Side-chain changes in a minibinder against peptidase M15A

The starting design is a 93-residue, three-helix minibinder that rests against bacterial peptidase M15A, mainly through its first and third helices and the end of its second.

Target sequence: MFGFGKLDWSDYPNFSADEFACSHCGKNKIKKELLDKLQELRTYLDFSFVISSGYRCSEHPAEIKKNTSGTHTQGIAVDILCRGDKAYKIITNAGDYGFTGIGVKQKGNDRFIHLDIASLSNGKVRPTVWSY

Starting design: EERNYSYKDPSDVFFIMEILRDKVKEMEEAGEEDSEEYKEIKSVIEKFESFKRYAFGSNGPDDISESDKREFRRLIREMWRLYRVVSARLKKQ

Predicted starting complex, target first:
């Protein structure tokens, strides 16, 4: 269907398309469902999200050796650079906003939180939390 | 879980930064601090560290401006450019 699945970025006042584009190839296949949930969480928490990773193409160096499609390659994941109270607020609220995968990197200098909306249909057992 | 991936968890920016930091150490051990490549890599690393201090330090702003976010995306693109340069030279060895 013409226009079916097309993103209208005016629906996401706190995000722009290039924040989610694959750093390797420049394409953006981030899913509407992810953005809808992310915007709701962003609006509730009311602080800026610094997106460090969104969509990753299958040729992205972090993806190229995977046996199965990752959540970033499926367009259903985002990494947010954060630490301290902002990371705490994201972790403790994400589940209420439909995020099922929470990856925690809160040790050392390079800190982020991974959020995804995966399920068994995406090849992932959810809900879960893991640490890097 | 160290099977096929030496490192399977970092965000895009941190994946690239580890490679660039390692390259800086290698170049310092080889005495190459005067090269243009070293200066470019060092500059990108310092810009990223400055962004983290600004954005995530205790005295940083509660909200990051659109201008700051654009600069951060530009920085990510520059990191990837340098990663490609570094990776291409390794293939010649």
């Amino acid at each position: 269907m013409f226009g079916f699945g097309k993103l209208d970025w005016s629906d996401y006042p706190n995000f722009s398309a290039d924040e989610f584009a694959c750093s390797h190839c420049g394409k953006n296949k981030i899913k509407k469902e992810l953005l809808d949930k992310l915007q709701e969480l962003r609006t509730y928490l009311d602080f800026s999200f610094v997106i460090s990773s969104g969509y990753r193409c299958s040729e992205h160096p972090a993806e190229i050796k995977k046996n199965t499609s990752g959540t970033h390659t499926q367009g259903i994941a985002v990494d947010i650079l954060c630490r301290g109270d902002k990371a705490y607020k994201i972790i403790t609220n994400a589940g209420d906003y439909g995020f099922t995968g929470i990856g925690v990197k809160q040790k050392g200098n390079d800190r982020f939180i991974h959020l995804d909306i995966a399920s068994l249909s995406n090849g992932k057992v959810r809900p879960t939390v893991w640490s890097y | 879980e160290e099977r096929n991936y030496s490192y399977k968890d970092p965000s895009d920016v941190f994946f690239i930064m580890e490679i660039l930091r390692d390259k800086v150490k290698e170049m310092e051990e080889a005495g190459e601090e005067d090269s243009e490549e070293y200066k470019e890599i060092k500059s990108v690393i310092e810009k990223f560290e400055s962004f983290k201090r600004y954005a995530f330090g205790s005295n940083g702003p509660d909200d990051i401006s659109e201008s700051d976010k654009r600069e951060f995306r530009r920085l990510i693109r520059e990191m990837w450019r340098l990663y490609r340069v570094v990776s291409a030279r390794l293939k010649k060895q």

The binder's Phe14, Phe51, Phe56 and Phe72 cover a patch around the target's Val50 and Leu81, while its Asp12 and Trp80 meet the target's Ser23 and His60. All structures and binding effects here come from computation, not measurement. Each trial is compared with the working design, the best one so far.

Trial 1 makes F56K+R73F, and the predicted association is disfavored relative to the starting design. The binder's Phe56, in helix 2, lay against the target's Val50 and Leu81 to Arg83, and Arg73, in helix 3, formed a salt bridge with target Asp18. Putting charge on a nonpolar patch and a ring beside acids plausibly suits neither site, but the variant cannot be placed reliably, so its contacts are unknown.

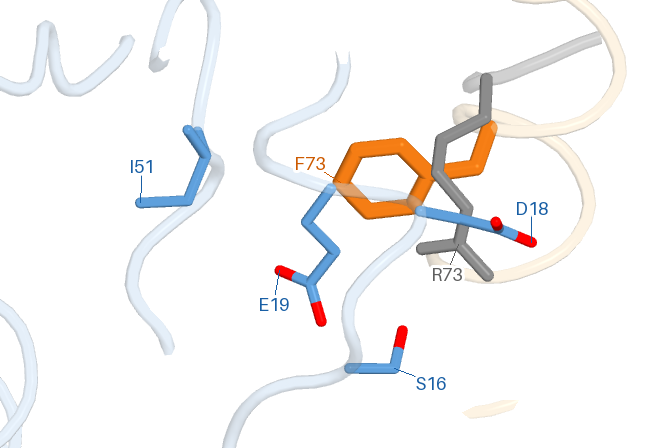
R73F near target Asp18 and Glu19, with the old side chain gray, the new one orange and target residues blue. Each close-up shows one of several predicted models, with close polar atoms joined by dashes; a bond that most other predictions lack is treated as absent in the text.

Trial 2 makes E49T, which I read as a predicted loss for binding. The binder's Glu49, in helix 2, sat near the like charge of target Asp110, and threonine makes no lasting contact. Relieving that repulsion might have helped, but binder Phe51 also leaves target Val50, which may outweigh it.

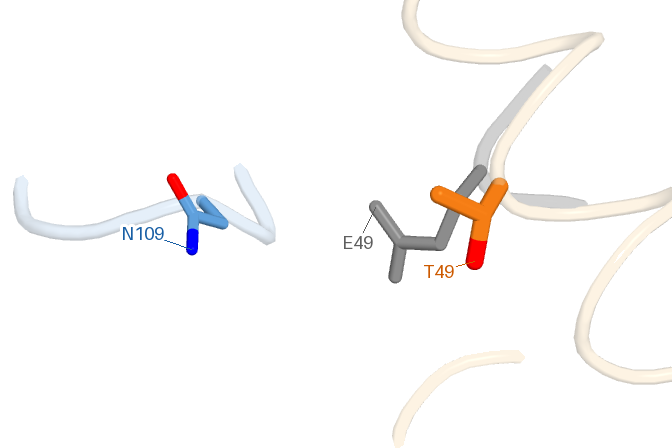
E49T with target Asn109.

In trial 3, the D12L variant's computed affinity seems lower. The binder's Asp12, in helix 1, hydrogen-bonded to target Ser23 and His60. Leucine still touches His60 but cannot make those bonds, suggesting that this site needs polar partners.

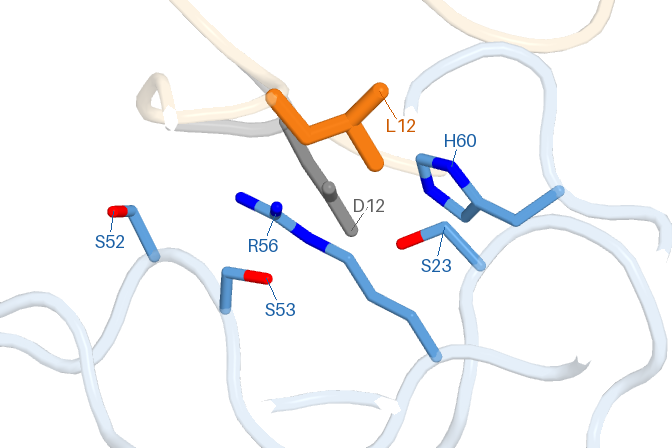
D12L among target Ser23, Ser53, Arg56 and His60.

In trial 4, the I76K variant is predicted to bind better. The binder's Ile76, in helix 3, only grazed target Ser23, whereas lysine reaches the backbone of target Ser52 with a hydrogen bond. Binder residues 11 to 13 also gain bonds to target Ser52 and Ser53. A long donor apparently suits this exposed backbone, and I76K joins the working design.

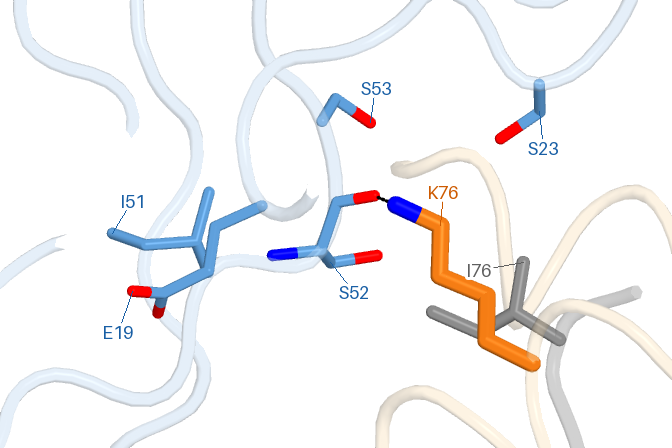
I76K near target Glu19, Ser23, Ile51 and Ser52.

For S11D+P61D, in trial 5, the model expects binding to rise. In the loop before helix 1, the binder's Ser11 hydrogen-bonded to target Ser52, Ser53 and Asp79. Aspartate keeps only the Ser52 bond and brings like charge near Asp79, while binder loop position 61 has no stable contact either way. The local contacts do not explain the gain, though the binder shifts and its Phe51 reaches target Leu81. Both changes are carried forward.

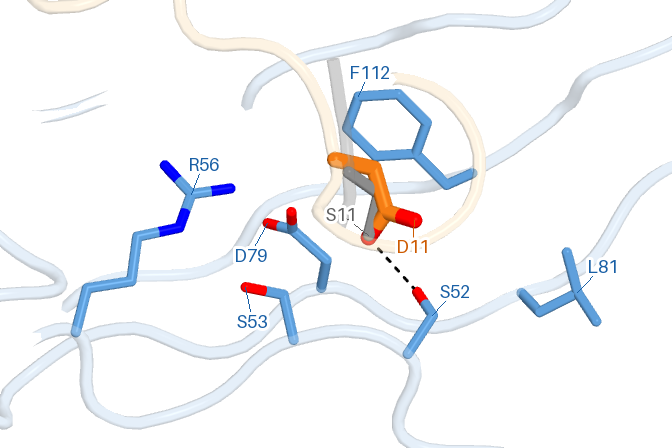
S11D beside target Ser52, Asp79 and Phe112.

With S6Y+W80H, in trial 6, the modelled binder may well bind less avidly. The binder's Trp80, in helix 3, spanned target Ser23, His24, His60 and Pro61 and bonded to the Ser23 backbone. The smaller histidine touches only Ser23. Binder loop residue Ser6 brushed target Tyr132, and tyrosine finds no partner. Reduced coverage at position 80 is a likely cause, though not an isolated one.

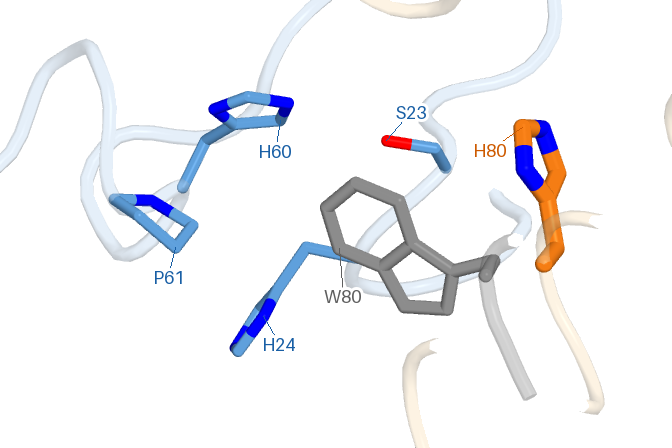
W80H against target Ser23, His24, His60 and Pro61.

Trial 7 makes F72V, and the predicted association is strongly disfavored. The binder's Phe72, in helix 3, rested on target Val50 and Ser52, while valine scarcely reaches Val50. Since both side chains are nonpolar, this single change suggests that size and reach matter here.

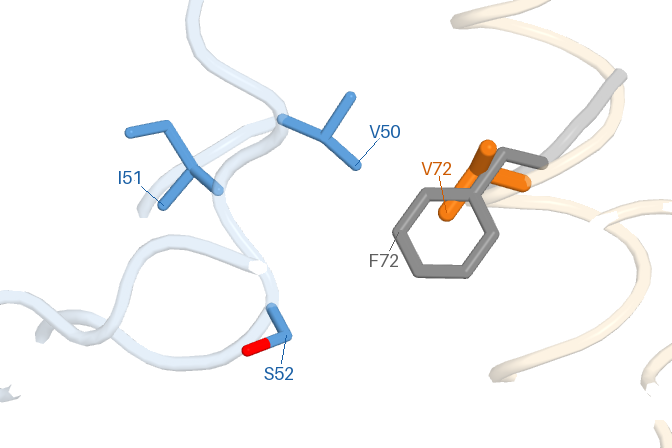
F72V beside target Val50, Ile51 and Ser52.

Trial 8 makes E18D+N59A+D63R+R73N, which I take as a predicted gain. The binder's loop after helix 2 rearranges its contacts: Ala59, unlike the asparagine, touches target Phe47 and bonds through its backbone to target Asp85. Arg63 gives up the aspartate's hold on target Phe47 and Ser48, but binder Asp62 takes over. Binder Asn73 keeps contact with target Glu19 and leaves target Asp18, while the binder's own Asp18, in helix 1, brings like charge near target Asp110. The better-seated loop may explain the gain, but no change can be credited alone. All four enter the working design.

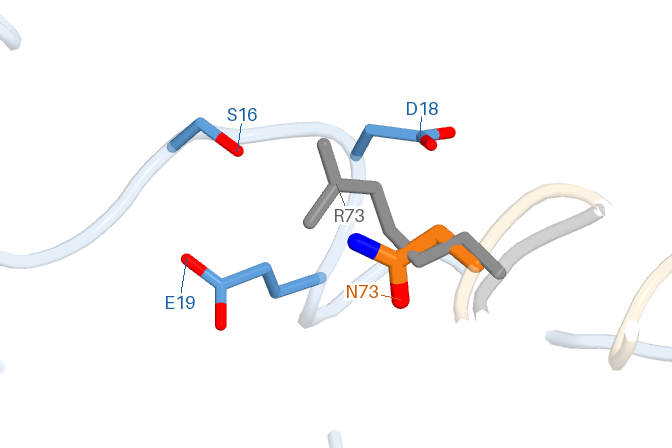
R73N near target Ser16, Asp18 and Glu19.

In trial 9, the computed affinity of Y7L+D12N+M17A+F56W appears far lower. The binder's Asp12 had bonded to target Ser23, Ser53 and His60 and paired with target Arg56, and Asn12 holds none of these. Binder Trp56 trades target Leu81 for Asn109. Binder Leu7 newly touches target Lys105, Phe112 and Tyr132, and position 17 stays out of contact. The new packing apparently cannot replace the polar network.

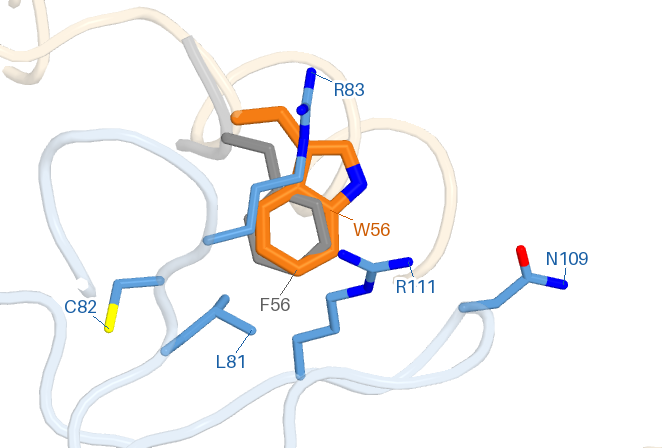
F56W among target Leu81, Cys82, Arg83, Asn109 and Arg111.

In trial 10, the E2L+D12N+F56W+W80D variant is predicted to bind much worse. This time the binder's Asn12 keeps its hydrogen bonds but, being neutral, forfeits the salt bridge to target Arg56. Binder Asp80 bonds to target His24 yet abandons His60 and Pro61. Binder Trp56 exchanges target Cys82 for Asn109, and position 2 remains unengaged. Lost charge and lost coverage could both contribute.

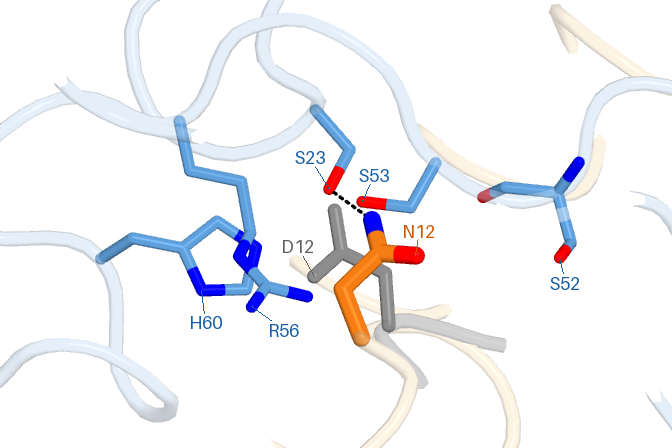
D12N among target Ser23, Ser53, Arg56 and His60.

For Y7L+D11V+K52Q+R84N, in trial 11, the model expects binding to fall sharply. The binder's Val11 still lies against target Asp79 and Phe112 but cannot bond to Ser52. In helix 2, binder Gln52 keeps the lysine's bond to the target's Asn109 backbone but reduces its salt bridge with Asp110 to a hydrogen bond. In helix 3, binder Asn84 loses the arginine's bond to the target's His24 backbone, and Leu7 makes no contact. These polar losses probably add up.

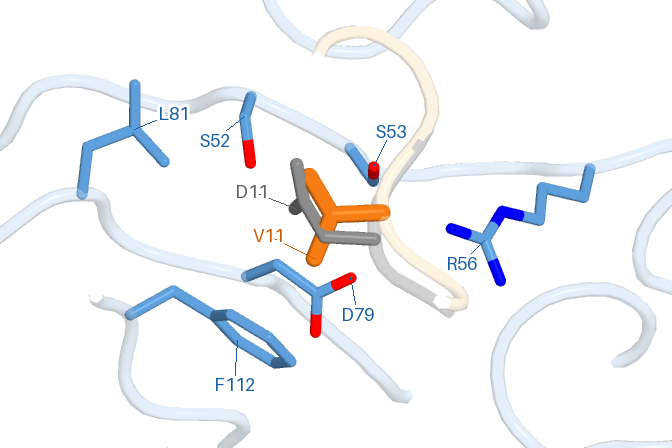
D11V beside target Ser52, Asp79 and Phe112.

With F56W+W80D, in trial 12, the modelled binder may well bind far less avidly. Of the target residues under the old rings, binder Trp56 retains only Leu81 and Arg83, and binder Asp80 only Ser23. The binder shifts, and its Asp12 loses target Ser53, Arg56 and His60. This pair thus suffices for a large predicted loss without D12N.

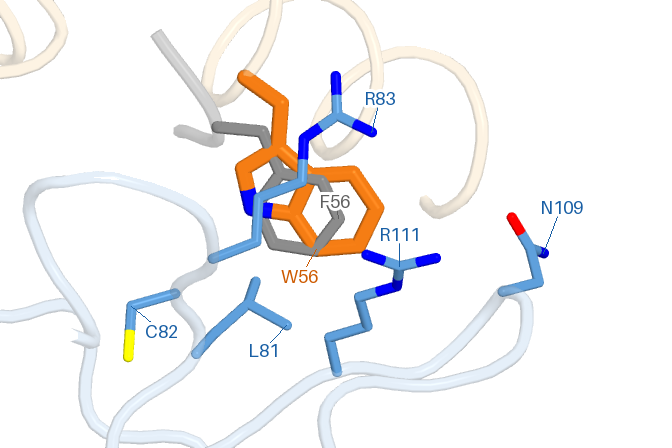
F56W near target Leu81, Cys82, Arg83 and Arg111.

Trial 13 makes E2D+F51V+K52Y+D62R, and the predicted association is heavily disfavored. The binder's Asp62 touched target Phe47, bonded to Ser48 and paired with Lys86. Arginine reverses that charge and keeps only a backbone bond to Lys86. Binder Val51 loses target Val50 and Leu81, while binder Tyr52 gains Leu81 and a bond to the Arg111 backbone but drops the Asp110 salt bridge. Position 2 still touches nothing. The binder shifts, and blame cannot be assigned to one change.

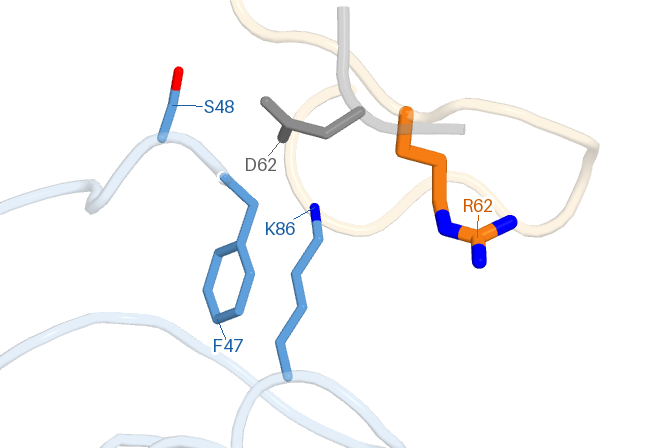
D62R beside target Phe47, Ser48 and Lys86.

Trial 14 makes A55L+S58V+N73R+K76I, to my eye a predicted loss. In the working design, binder Lys76 bonds to the backbone of target Glu19 and Ile51, whereas isoleucine again just skims Ser23. Binder Arg73 trades contact with Glu19 for a bond to the Ile51 backbone. Binder Leu55 loses the alanine's backbone bond to target Lys86, and Val58 loses the serine's faint touch on Asp85 and Lys86. The result agrees with trial 4, although the other changes may contribute.

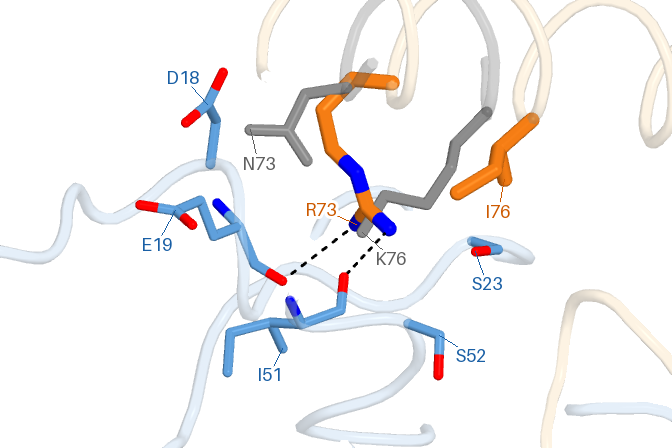
N73R and K76I near target Asp18, Glu19, Ser23 and Ile51.

In trial 15, the computed affinity of Y7L+W80D looks much lower. Binder position 7 has no lasting contact before or after, while Asp80 again keeps only target Ser23. Every variant that replaces the binder's Trp80 loses its cover over target His60 and Pro61, which makes that the likelier cause.

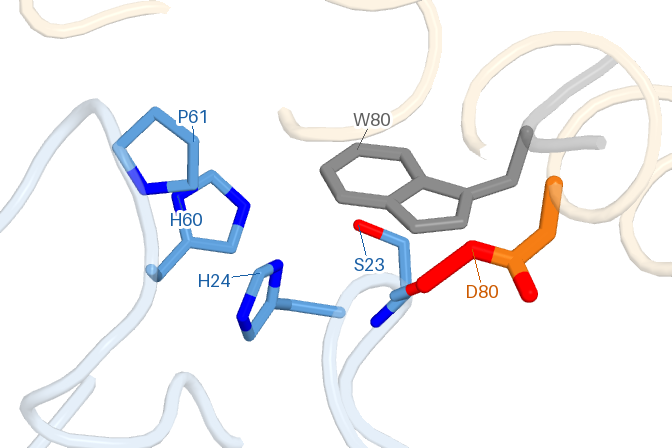
W80D against target Ser23, His24, His60 and Pro61.

In trial 16, the F15H+F56W variant is predicted to bind worse. In helix 1, the binder's Phe15 rested on target Pro61, which the more polar histidine hardly meets. Binder Trp56 keeps the phenylalanine's partners and adds target Asn109, but binder Phe51 leaves Leu81. Either change could be responsible, and extra contacts evidently need not mean a better fit.

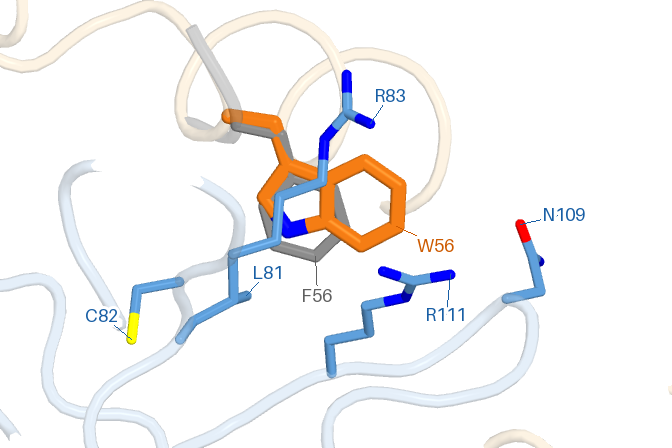
F56W with target Leu81, Cys82, Arg83, Asn109 and Arg111.

For K52S, in trial 17, the model expects binding to fall. The binder's Lys52 bonded to the backbone of target Asn109 and paired with Asp110, and serine reaches neither. This isolated change supports a long, positive side chain here.

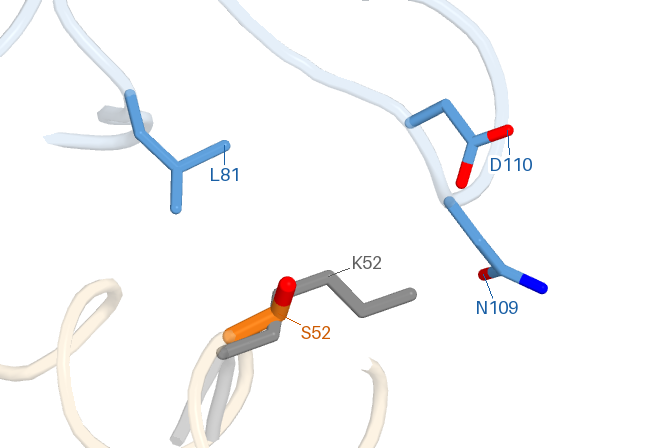
K52S near target Leu81, Asn109 and Asp110.

With V13F+G57E+K76S+R77Q, in trial 18, the modelled binder may well bind much less avidly. The binder's Val13 sat against target Ser52, its Gly57 lightly touched Asp85 and Lys86, its Lys76 bonded to target backbone, and its Arg77 paired with target Asp18. Added bulk and the removal of positive charges could both hurt, but no trustworthy placement emerges, so this is conjecture.

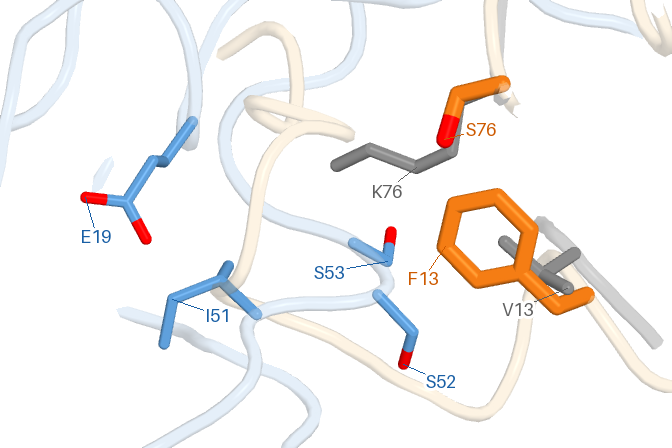
K76S and V13F near target Glu19, Ile51, Ser52 and Ser53, with the variant laid onto the earlier design's pose.

The best design overall comes from trial 8 and carries S11D+E18D+N59A+P61D+D63R+R73N+I76K. It is predicted to bind far better than the start, with a confidently modelled interface.

Final design: EERNYSYKDPDDVFFIMDILRDKVKEMEEAGEEDSEEYKEIKSVIEKFESFKRYAFGSAGDDRISESDKREFNRLKREMWRLYRVVSARLKKQ

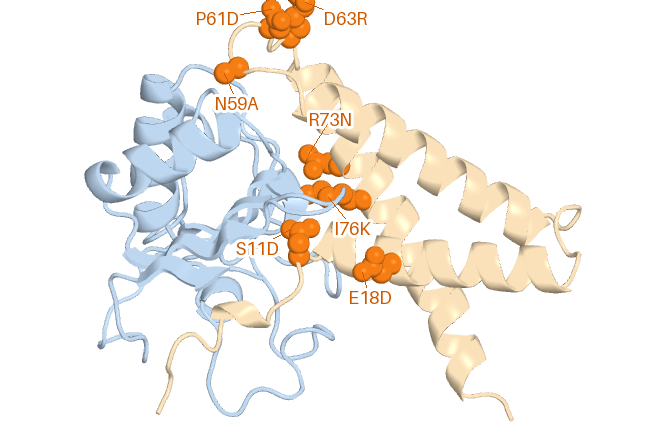
The whole final complex, with the target pale blue, the binder pale orange and side chains that differ from the start as orange spheres.

The predictions favor aromatic cover combined with well-placed charges. Single changes support phenylalanine at binder position 72 over target Val50, lysine at 76 for the backbone around target Ile51, lysine at 52 for target Asn109 and Asp110, and aspartate at 12 for target Ser23 and His60, where it also comes to pair with Arg56. They also favor Glu49 over threonine, despite its acidic neighbor on the target.

Combined changes suggest, less firmly, keeping binder Trp80 and Phe15 over target Pro61, binder Phe51 and Phe56 around target Leu81, and binder Asp62 beside target Ser48 and Lys86. The binder's Phe14 and Arg21 also contribute contacts but are untested. The predictions discourage shrinking the interface aromatics, enlarging Phe56 to tryptophan, and replacing the charged anchors with neutral or oppositely charged side chains.